Designing a binder for a Roadblock/LAMTOR2 domain protein from Opitutaceae

What is our target? It is a Roadblock/LAMTOR2 domain-containing protein from Opitutaceae, a family of bacteria, and the stretch we work with may be just one domain of it.

The target's sequence is: MQPDGSVAGEVLGAVIEMPSGGGYDTLAAYADGTARYLNFSGKAIFWDQPDEKIKALCKSLIDSTIPASGAARPRTTLSLPKGDAQVTLLTRSGNYVIVNPPQSVVEAGAALMIEMMNGVKQGKNAPAPKKED

Where does the binder sit? Mostly on the target's strands. One of them, from Gly42 to Asp48, offers its backbone for pairing, and its Ala44 and Phe46 join Leu38 and Val15 in a greasy surface. Charged residues lie among them: Glu17, Arg36, Lys43 and Asp48.

The binder is a small protein of seventy residues, and the parent sequence at the outset is: MRIYDFPIKDEELFEIIREHILKEMRDRPPRESLEELLELIREYLDRNPSALSASDGEFVKIALRKRRRR

Here is the predicted structure of the unmutated complex.
């Protein structure tokens, strides 16, 4: 068996599912520079506005999964993980999962999440008057 | 601005959104997938009026008001 089961195609997105406060947080980064954050405690952010920082952070997260992609296995269920963090690699040929991803993946995800939350806070702290002018 | 920030307290709606996120790369770009996600949320809320009254976030208002296509 020469193929090692690694992801052979382009990774188009990465979805981190992290244990958090009795549930899971879900963070998705896509190659087109869009992102989703879903906090199991009831917060969701959908980011589709072009932004150079967000785009760079999405690429960084996706790139961070590539060294570990050889350990990825086909994801066969959409059920929440049970107890472990995991990252799902989204490809044209299917979804592949790495259980307990390296810290570099977690750190890239955290950086993206923080920047998304900063953008939301700026929207709440600098309301529409500037955008309406 | 296309940054949606909202509370979600209905667990079935949460799962609909999460599962959509995991499927977003299947047949279409993620940017186009947002419109489909908003439609799925609208359809769910139409069928589950109590979920709407249990959801008190700005997302519900935006999803019901803003239409990009007909």
């Amino acid at each position: 068996m020469q193929p090692d089961g690694s992801v052979a195609g382009e990774v188009l997105g990465a979805v981190i599912e992290m244990p958090s406060g009795g549930g899971y947080d879900t963070l998705a980064a896509y190659a087109d520079g869009t992102a989703r954050y879903l906090n199991f405690s009831g917060k969701a952010i959908f980011w589709d506005q072009p932004d150079e920082k967000i785009k760079a952070l999405c690429k960084s997260l996706i790139d961070s999964t590539i060294p570990a992609s050889g350990a990825a296995r086909p994801r066969t269920t959409l059920s929440l993980p049970k107890g472990d963090a995991q990252v799902t690699l989204l490809t044209r040929s299917g979804n592949y999962v790495i259980v307990n991803p390296p810290q570099s993946v977690v750190e890239a995800g955290a950086a993206l999440m923080i920047e998304m939350m900063n953008g939301v806070k700026q929207g709440k702290n600098a309301p529409a008057p500037k955008k309406e002018d | 601005m296309r940054i949606y920030d909202f509370p979600i307290k209905d667990e079935e709606l949460f799962e609909i959104i999460r599962e959509h996120i995991l499927k977003e790369m299947r047949d279409r770009p993620p940017r186009e997938s947002l419109e489909e996600l908003l439609e799925l949320i609208r359809e769910y809320l139409d069928r589950n009026p109590s979920a709407l009254s249990a959801s008190d976030g700005e997302f519900v208002k935006i999803a019901l008001r803003k239409r990009r296509r007909r």

Its first strand pairs with that target strand, its first helix lies across Leu38 and Val15, and its second helix reaches Tyr30, Asp32 and Phe46. Both the structures and the verdicts here are computed, not measured: a structure prediction model scores the interface of each variant, and that score is what we call better or worse.

Q: Would ordering Met1 to Gln, at the loose start of the binder, give me a better binder than I have now?

A: No, an equivalent binder is predicted, so the parent sequence stays as it is. Met1 only grazes the target's Gln49, and Gln1 does the same. With so little contact to begin with, swapping a greasy side chain for a polar one probably has little to act on.

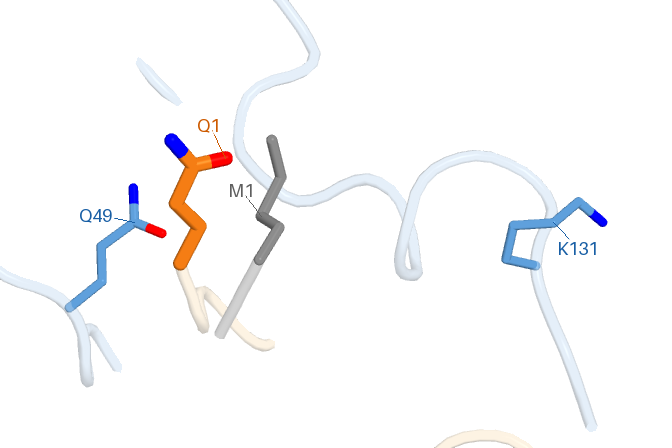
Met1 to Gln in close-up, old side chain gray and new one orange, with the target's Gln49 and Lys131 in blue. Only one of the repeated predictions is pictured each time, with dashes for its possible hydrogen bonds; the description keeps to bonds found in a majority of the models.

Q: Does the Ile8 to Val variant, changed just after the first strand, hold on to the target more tightly?

A: Seemingly yes, it is predicted to bind better, and Val8 joins the parent sequence. The backbone hydrogen bond with the target's Gly42 survives. The side chain, which rested on Ala44, now rests on Gly42. Perhaps the slightly smaller greasy group simply fits better here.

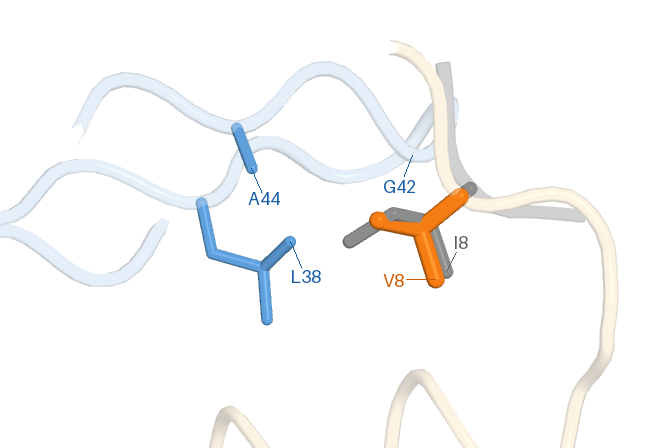
Ile8 to Val, shown with the target's Leu38, Gly42 and Ala44.

Q: Does the Arg26 to Gly variant, changed in the loop between the first two helices, weaken or strengthen the association of the binder with the target?

A: Strengthens it, by prediction, and Gly26 is carried forward. Arg26 lies against the target's Arg92 and Ser93, whereas Gly26 makes only glancing contact with Thr91 and Arg92. Two arginines side by side repel each other, so removing one plausibly helps.

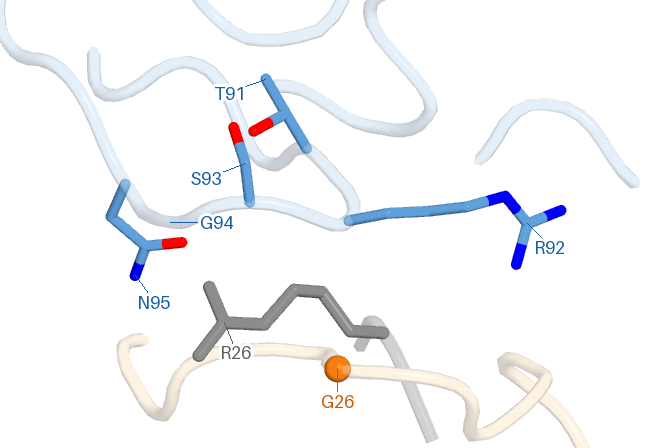
Arg26 to Gly, shown with the target's Thr91, Arg92, Ser93, Gly94 and Asn95.

Q: Does a set of four mutations, Val8 to Ile, Phe14 to Tyr in the first helix, Met25 to Ala in the loop after it and Gly26 to Arg, reduce the binder's affinity for the target?

A: Yes, predicted affinity seems to decrease, and by a large margin, so the parent sequence is kept. Tyr14 gains hydrogen bonds to the target's Thr26 and to the backbone of Tyr24, yet Ala25 loses Met25's contacts with Leu12 and Leu90 and touches Tyr30 instead. Ile8 and Arg26 undo two earlier gains, which may explain part of the fall. The shares of Tyr14 and Ala25 cannot be separated.

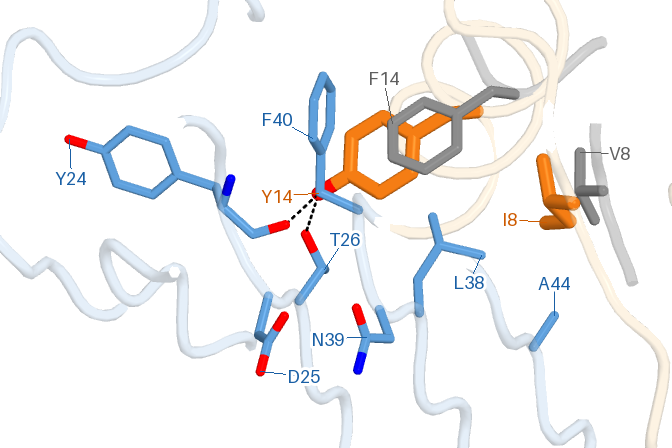
Phe14 to Tyr and Val8 to Ile, shown with target residues including Tyr24, Thr26, Leu38, Phe40 and Ala44.

Q: I need a binder at least as good as the parent sequence. Does the Ile21 to Lys variant, changed late in the first helix, clear that bar?

A: No, it falls far short in the prediction, and Ile21 stays. Ile21 rests on the target's Val15 and Arg36. With Lys21 the model finds no placement it trusts, so there are no new contacts to interpret. A likely reason is that a charged side chain suits greasy Val15 poorly and shares its charge with Arg36.

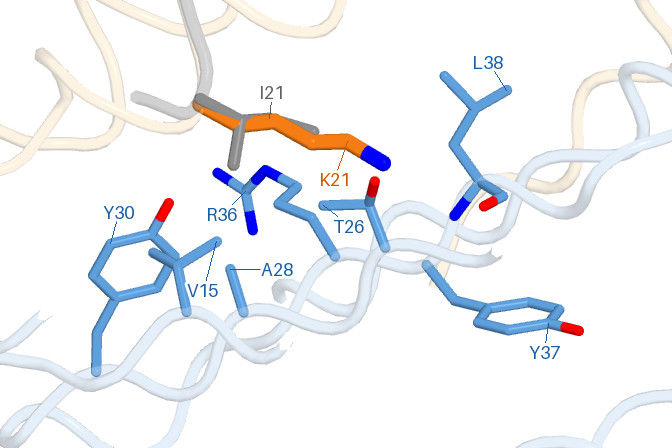
Ile21 to Lys, shown with target residues including Val15, Thr26, Ala28, Arg36 and Leu38.

Q: Would Met1 to Gln together with Pro29 to Thr, the latter just before the second helix, likely compromise the hold of the binder on the target?

A: Unlikely; the hold would probably tighten, and both mutations enter the parent sequence. The contacts do not say why. Residue 1 touches the target's Pro50 before and after, and residue 29 has no lasting contact either way. Gln1 alone made no difference in the original background, but that does not prove that Thr29 earns the gain here.

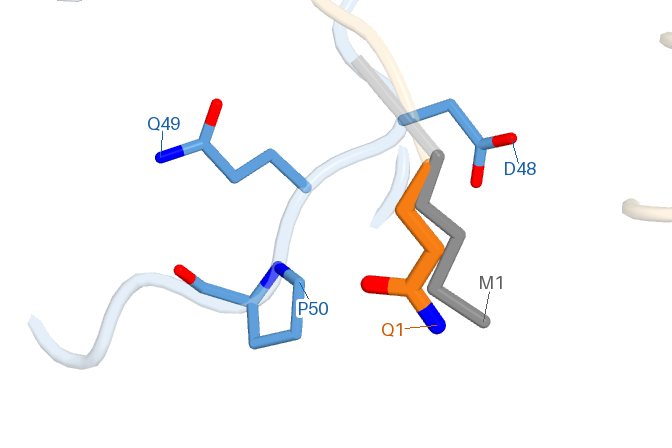
Met1 to Gln, shown with the target's Asp48, Gln49 and Pro50.

Q: Would ordering a variant with Ile3 to Tyr and Phe6 to Ile in the first strand, plus Ile17 to Phe and Ile21 to Tyr in the first helix, give me a better binder than I have now?

A: No, a much worse binder is predicted, and none of the four is kept. Many contacts persist: Tyr3 still meets the target's Trp47 and Lys124, Ile6 keeps its backbone bond with Ala44, and Phe17 still covers Leu38 and Phe46. Tyr21, however, leaves Val15 for Thr26, Ala28 and Leu38, and the binder's Arg31 loses its salt bridge with Asp48. These changes hardly account for so large a drop, and no single mutation can be blamed.

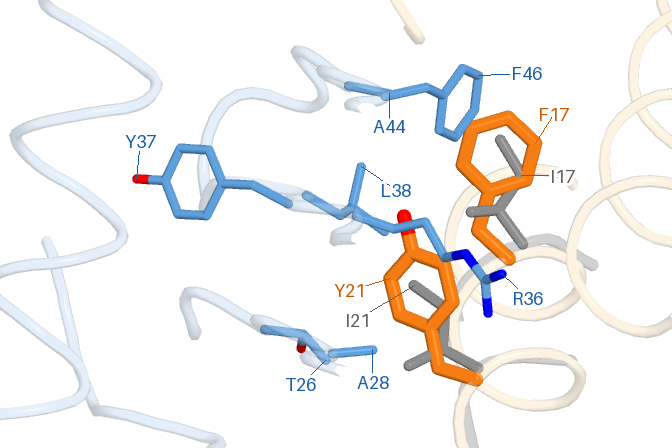
Ile21 to Tyr and Ile17 to Phe, shown with target residues including Thr26, Arg36, Leu38, Ala44 and Phe46.

Q: Does the variant with Phe14 to Val and Glu19 to Asp in the first helix, Leu38 to Ile in the second and Arg65 to Glu in the third hold on to the target more tightly?

A: Seemingly not; its predicted grip stays similar, and the parent sequence is unchanged. Val14 keeps only a light touch on the target's Leu38, and the binder's Ile38 loses its contact with Phe46. Asp19 still meets Leu78, while residue 65 has no steady contact before or after. Elsewhere the binder's Arg18 gains a salt bridge with Glu17, which may offset some of the lost packing.

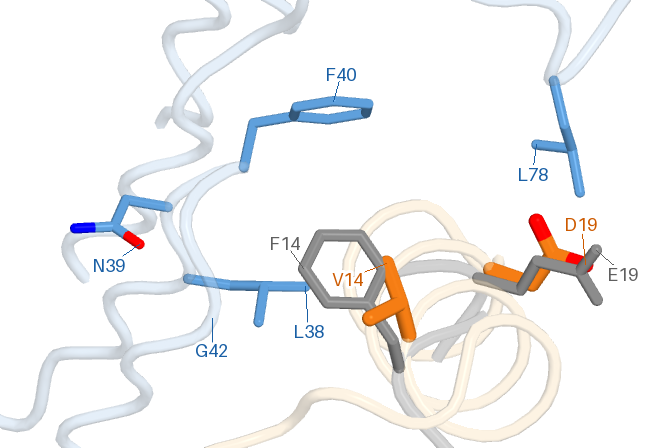
Phe14 to Val and Glu19 to Asp, shown with the target's Leu38, Asn39, Phe40, Gly42 and Leu78.

Q: Does the variant with Pro7 to Lys in the first strand, Leu22 to Ala at the end of the first helix, Lys23 to Gly just after it and Pro30 to Val opening the second helix weaken or strengthen the association of the binder with the target?

A: Strengthens it, by prediction, and all four are carried forward. Lys7 now lies along the target's Gly42 and Lys43. Ala22 gives up Leu22's packing on Val15, Glu17, Arg75 and Leu78 but keeps a backbone hydrogen bond to Asn95. Gly23 adds another to Asn95, and Val30 gains one to Arg36 while still covering Tyr30 and Asp32. The whole binder also shifts, so the gain belongs to the set, with the extra hydrogen bonds as one possible reason.

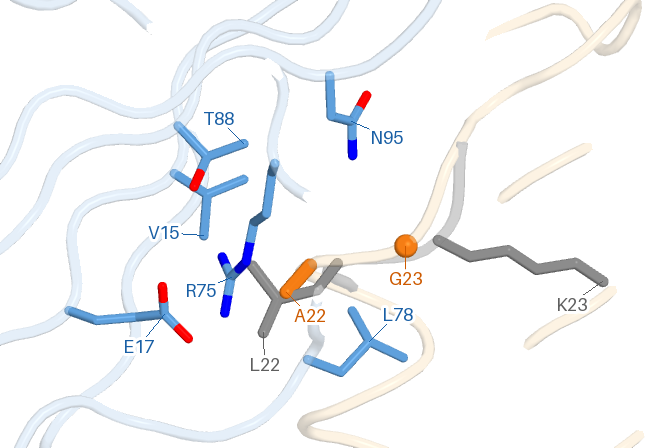
Leu22 to Ala and Lys23 to Gly, shown with the target's Val15, Glu17, Arg75, Leu78, Thr88 and Asn95.

Q: Does Met25 to Leu, in the loop after the first helix, reduce the binder's affinity for the target?

A: No, predicted affinity seems steady, and Met25 stays in the parent sequence. Either side chain rests on the target's Leu12 and Leu90. Both are greasy and similar in size, which probably explains the tie.

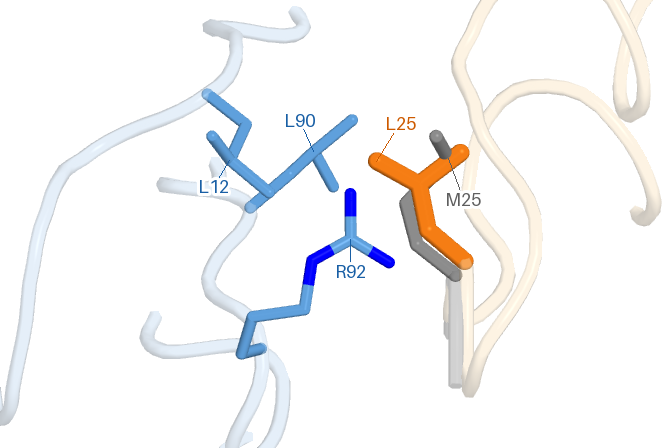
Met25 to Leu, shown with the target's Leu12, Leu90 and Arg92.

Q: I need a binder at least as good as the parent sequence. Does the Asn48 to His variant, changed in the loop after the second helix, clear that bar?

A: Yes, it matches it in the prediction, though without a gain to carry forward. Neither Asn48 nor His48 has a steady contact with the target, so a neutral result is unsurprising. A few contacts shift around the binder's first strand, with no visible link to this distant loop.

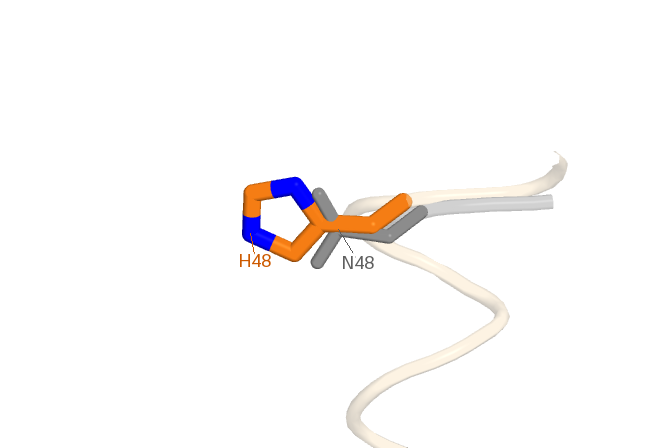
Asn48 to His, a binder position with no target residue close enough to draw.

Q: Would Asp5 to Met, in the first strand, likely compromise the hold of the binder on the target?

A: Unlikely; the hold probably stays the same, and Asp5 remains. Asp5 has a salt bridge with the target's Lys43 and a hydrogen bond to Asn125. Met5 loses both but still lies against Lys43 and Val120. Its greasy contact with Val120 may make up for the lost charge pairing.

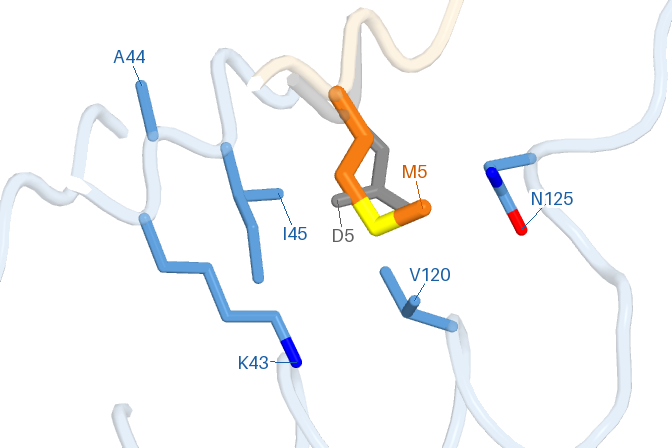
Asp5 to Met, shown with the target's Lys43, Ala44, Ile45, Val120 and Asn125.

Q: Would ordering Glu24 to Asp, in the loop after the first helix, give me a better binder than I have now?

A: No, an equivalent binder is predicted, so Glu24 stays. Glu24 rests on the target's Asn95, while the shorter Asp24 only brushes Gly94 and Asn95. The binder's Asp27 meanwhile gains a backbone hydrogen bond to Arg92. The charge at position 24 is unchanged, which may be why so little happens.

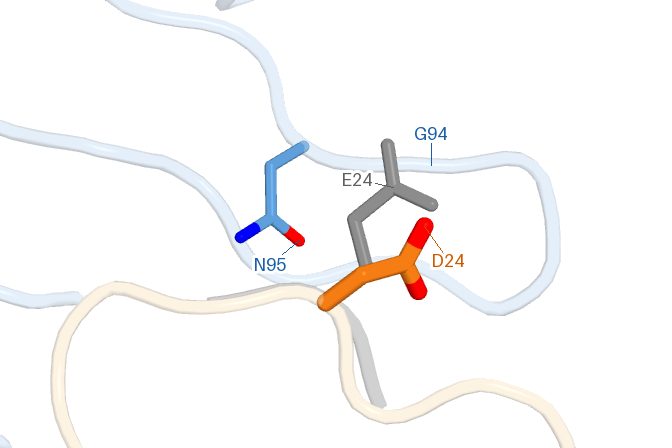
Glu24 to Asp, shown with the target's Gly94 and Asn95.

Q: Does the Arg31 to Asn variant, changed near the start of the second helix, hold on to the target more tightly?

A: Seemingly not; its predicted grip stays similar, and Arg31 is retained. Arg31 forms a salt bridge with the target's Asp48, and the uncharged Asn31 merely skims that residue. But the binder's Arg2 now leans on Asp48 as well, and this second positive residue may cover for the loss.

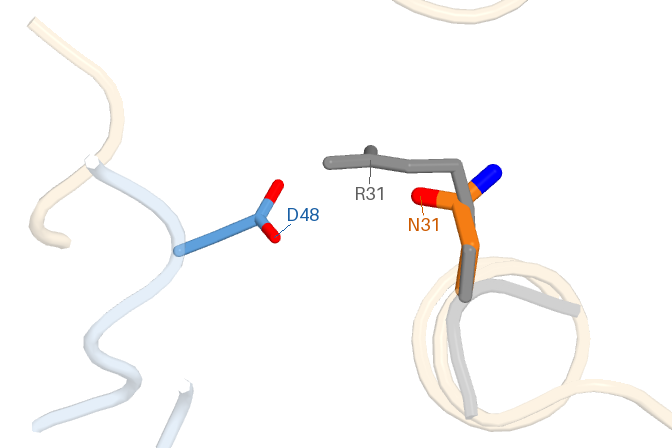
Arg31 to Asn, shown with the target's Asp48.

Q: Does the Asp5 to Glu variant weaken or strengthen the association of the binder with the target?

A: Does neither, according to the prediction, and Asp5 stays. Glu5 keeps the salt bridge with the target's Lys43 but loses contact with Val120 and Asn125, including the hydrogen bond to Asn125. Keeping the negative charge beside Lys43 is probably part of why the result holds steady.

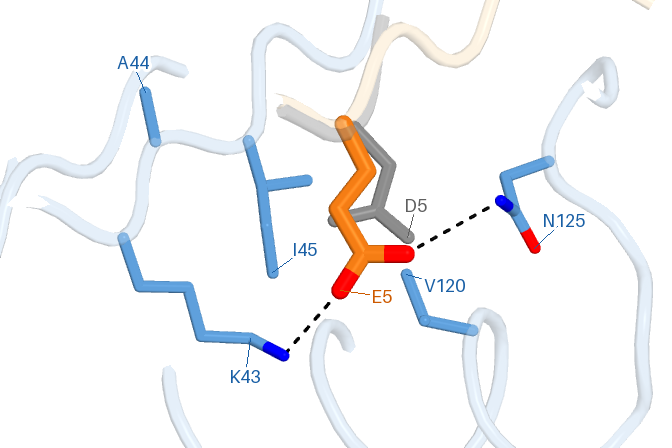
Asp5 to Glu, shown with the target's Lys43, Ala44, Ile45, Val120 and Asn125.

Q: Does Glu19 to Val, in the first helix, reduce the binder's affinity for the target?

A: No, predicted affinity seems steady, and the parent sequence keeps Glu19. Either side chain touches the target's Leu78. A greasy neighbor like Leu78 has no need of a charge, so losing one probably costs little.

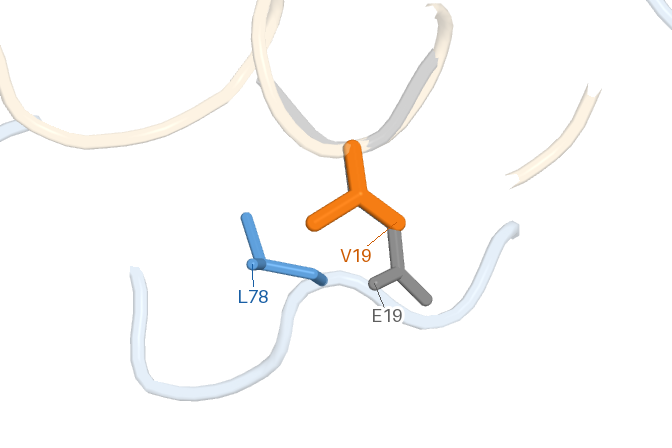
Glu19 to Val, shown with the target's Leu78.

Q: I need a binder at least as good as the parent sequence. Does the variant with Tyr4 to Phe, Phe6 to His and Lys7 to Leu in the first strand, and Val8 to His just after it, clear that bar?

A: No, it falls far short in the prediction, and all four are dropped. In the parent sequence, residues 4, 6 and 8 bond through their backbones with the target's Phe46, Ala44 and Gly42, while Tyr4 and Phe6 also cover Phe46. For the variant the model gives no trustworthy placement, so its new contacts are unknown. Two polar histidines replacing greasy residues are a plausible cause, but the four are never separated.

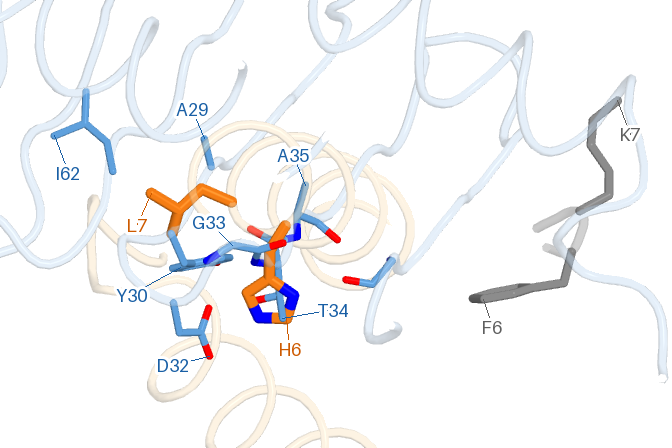
Phe6 to His and Lys7 to Leu, with the variant laid onto the earlier design's pose, near target residues including Tyr30, Asp32, Thr34 and Trp47.

Q: Would Ala22 to Leu, at the end of the first helix, likely compromise the hold of the binder on the target?

A: Unlikely; the hold probably stays the same, and Ala22 remains. Leu22 regains packing on the target's Val15, Glu17 and Arg75 and keeps the backbone hydrogen bond to Asn95. In exchange, the binder's Ile21 loses Thr26 and its Glu24 loses Asn95. Those losses may cancel the added greasy contact.

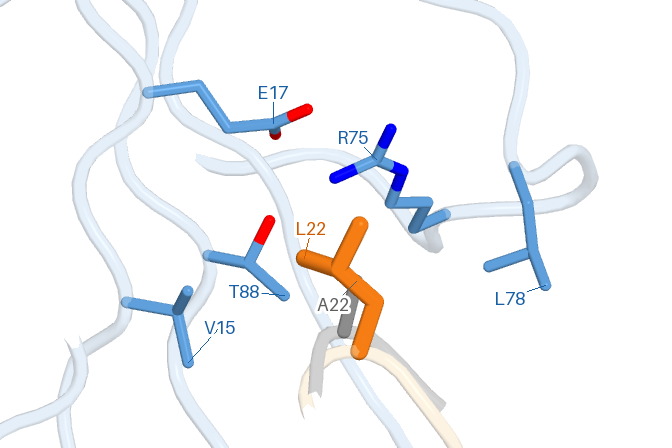
Ala22 to Leu, shown with the target's Val15, Glu17, Arg75, Leu78 and Thr88.

Q: Would ordering a variant with Gln1 to Asn, Tyr4 to Trp in the first strand, Ile21 to Gln in the first helix and Arg31 to Phe in the second give me a better binder than I have now?

A: No, a much worse binder is predicted, and the parent sequence stands. Before the change, Tyr4 covers the target's Phe46, Ile21 rests on Val15, Thr26 and Arg36, and Arg31 pairs with Asp48. Afterwards no placement is reliable enough to read. Polar Gln21 facing greasy Val15 is one likely contributor, but the blame cannot be divided.

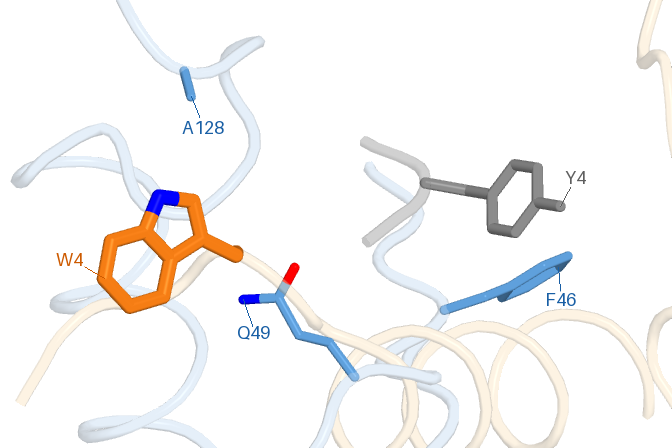
Tyr4 to Trp, with the variant laid onto the earlier design's pose, near the target's Phe46, Gln49 and Ala128.

So which design ends up best? It is the parent sequence as it stands after Lys7, Ala22, Gly23 and Val30 come in, together with the earlier Gln1, Val8, Gly26 and Thr29. It is predicted to be far better than the starting design, with a confidently modelled interface.

The final design's sequence is: QRIYDFKVKDEELFEIIREHIAGEMGDRTVRESLEELLELIREYLDRNPSALSASDGEFVKIALRKRRRR

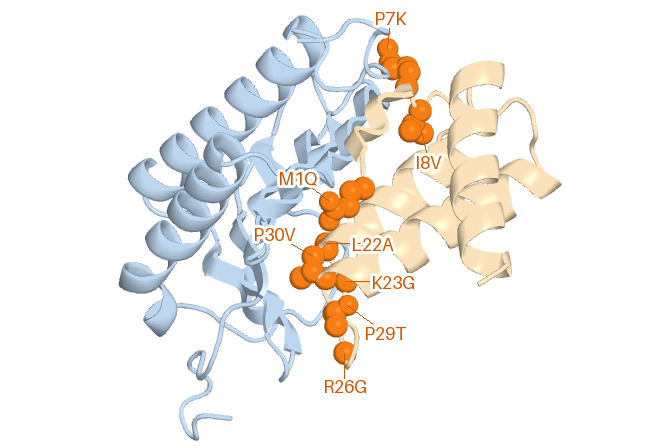
The whole final complex, target pale blue and binder pale orange, with the side chains that differ from the start as orange spheres.

What, then, does this target want from a binder? The predictions favor a first strand whose backbone pairs with the target's Gly42, Ala44, Phe46 and Asp48. Tyr4 and Phe6 cover Phe46 there, and a compact greasy Val suits position 8. Histidines at 6 and 8 appear only in a set that fails badly, so they are a risk rather than a proven fault.

The first helix should show the target a greasy face. Position 21 gives the clearest warning: Lys alone is predicted to be very harmful, and Tyr and Gln each appear in sets that fare far worse, so Ile is the safe choice beside Val15 and Arg36. Phe14 and Ile17 cover Leu38, although Val14 is tolerated within one mixed set. Position 22 accepts Ala or Leu.

In the loop that follows, position 25 wants a sizable greasy side chain, Met or Leu, against Leu12 and Leu90. Position 26 favors Gly over Arg, next to the target's own Arg92.

Other positions are forgiving. Asp, Glu and Met at position 5 come out equal despite the salt bridge with Lys43. Position 19 takes Val as readily as Glu, position 24 takes Asp, and Asn can replace Arg31 even though the pairing with Asp48 is lost. The predictions favor leaving the greasy core alone, keeping extra positive charge away from Arg92, and not counting on any single salt bridge to carry the interface.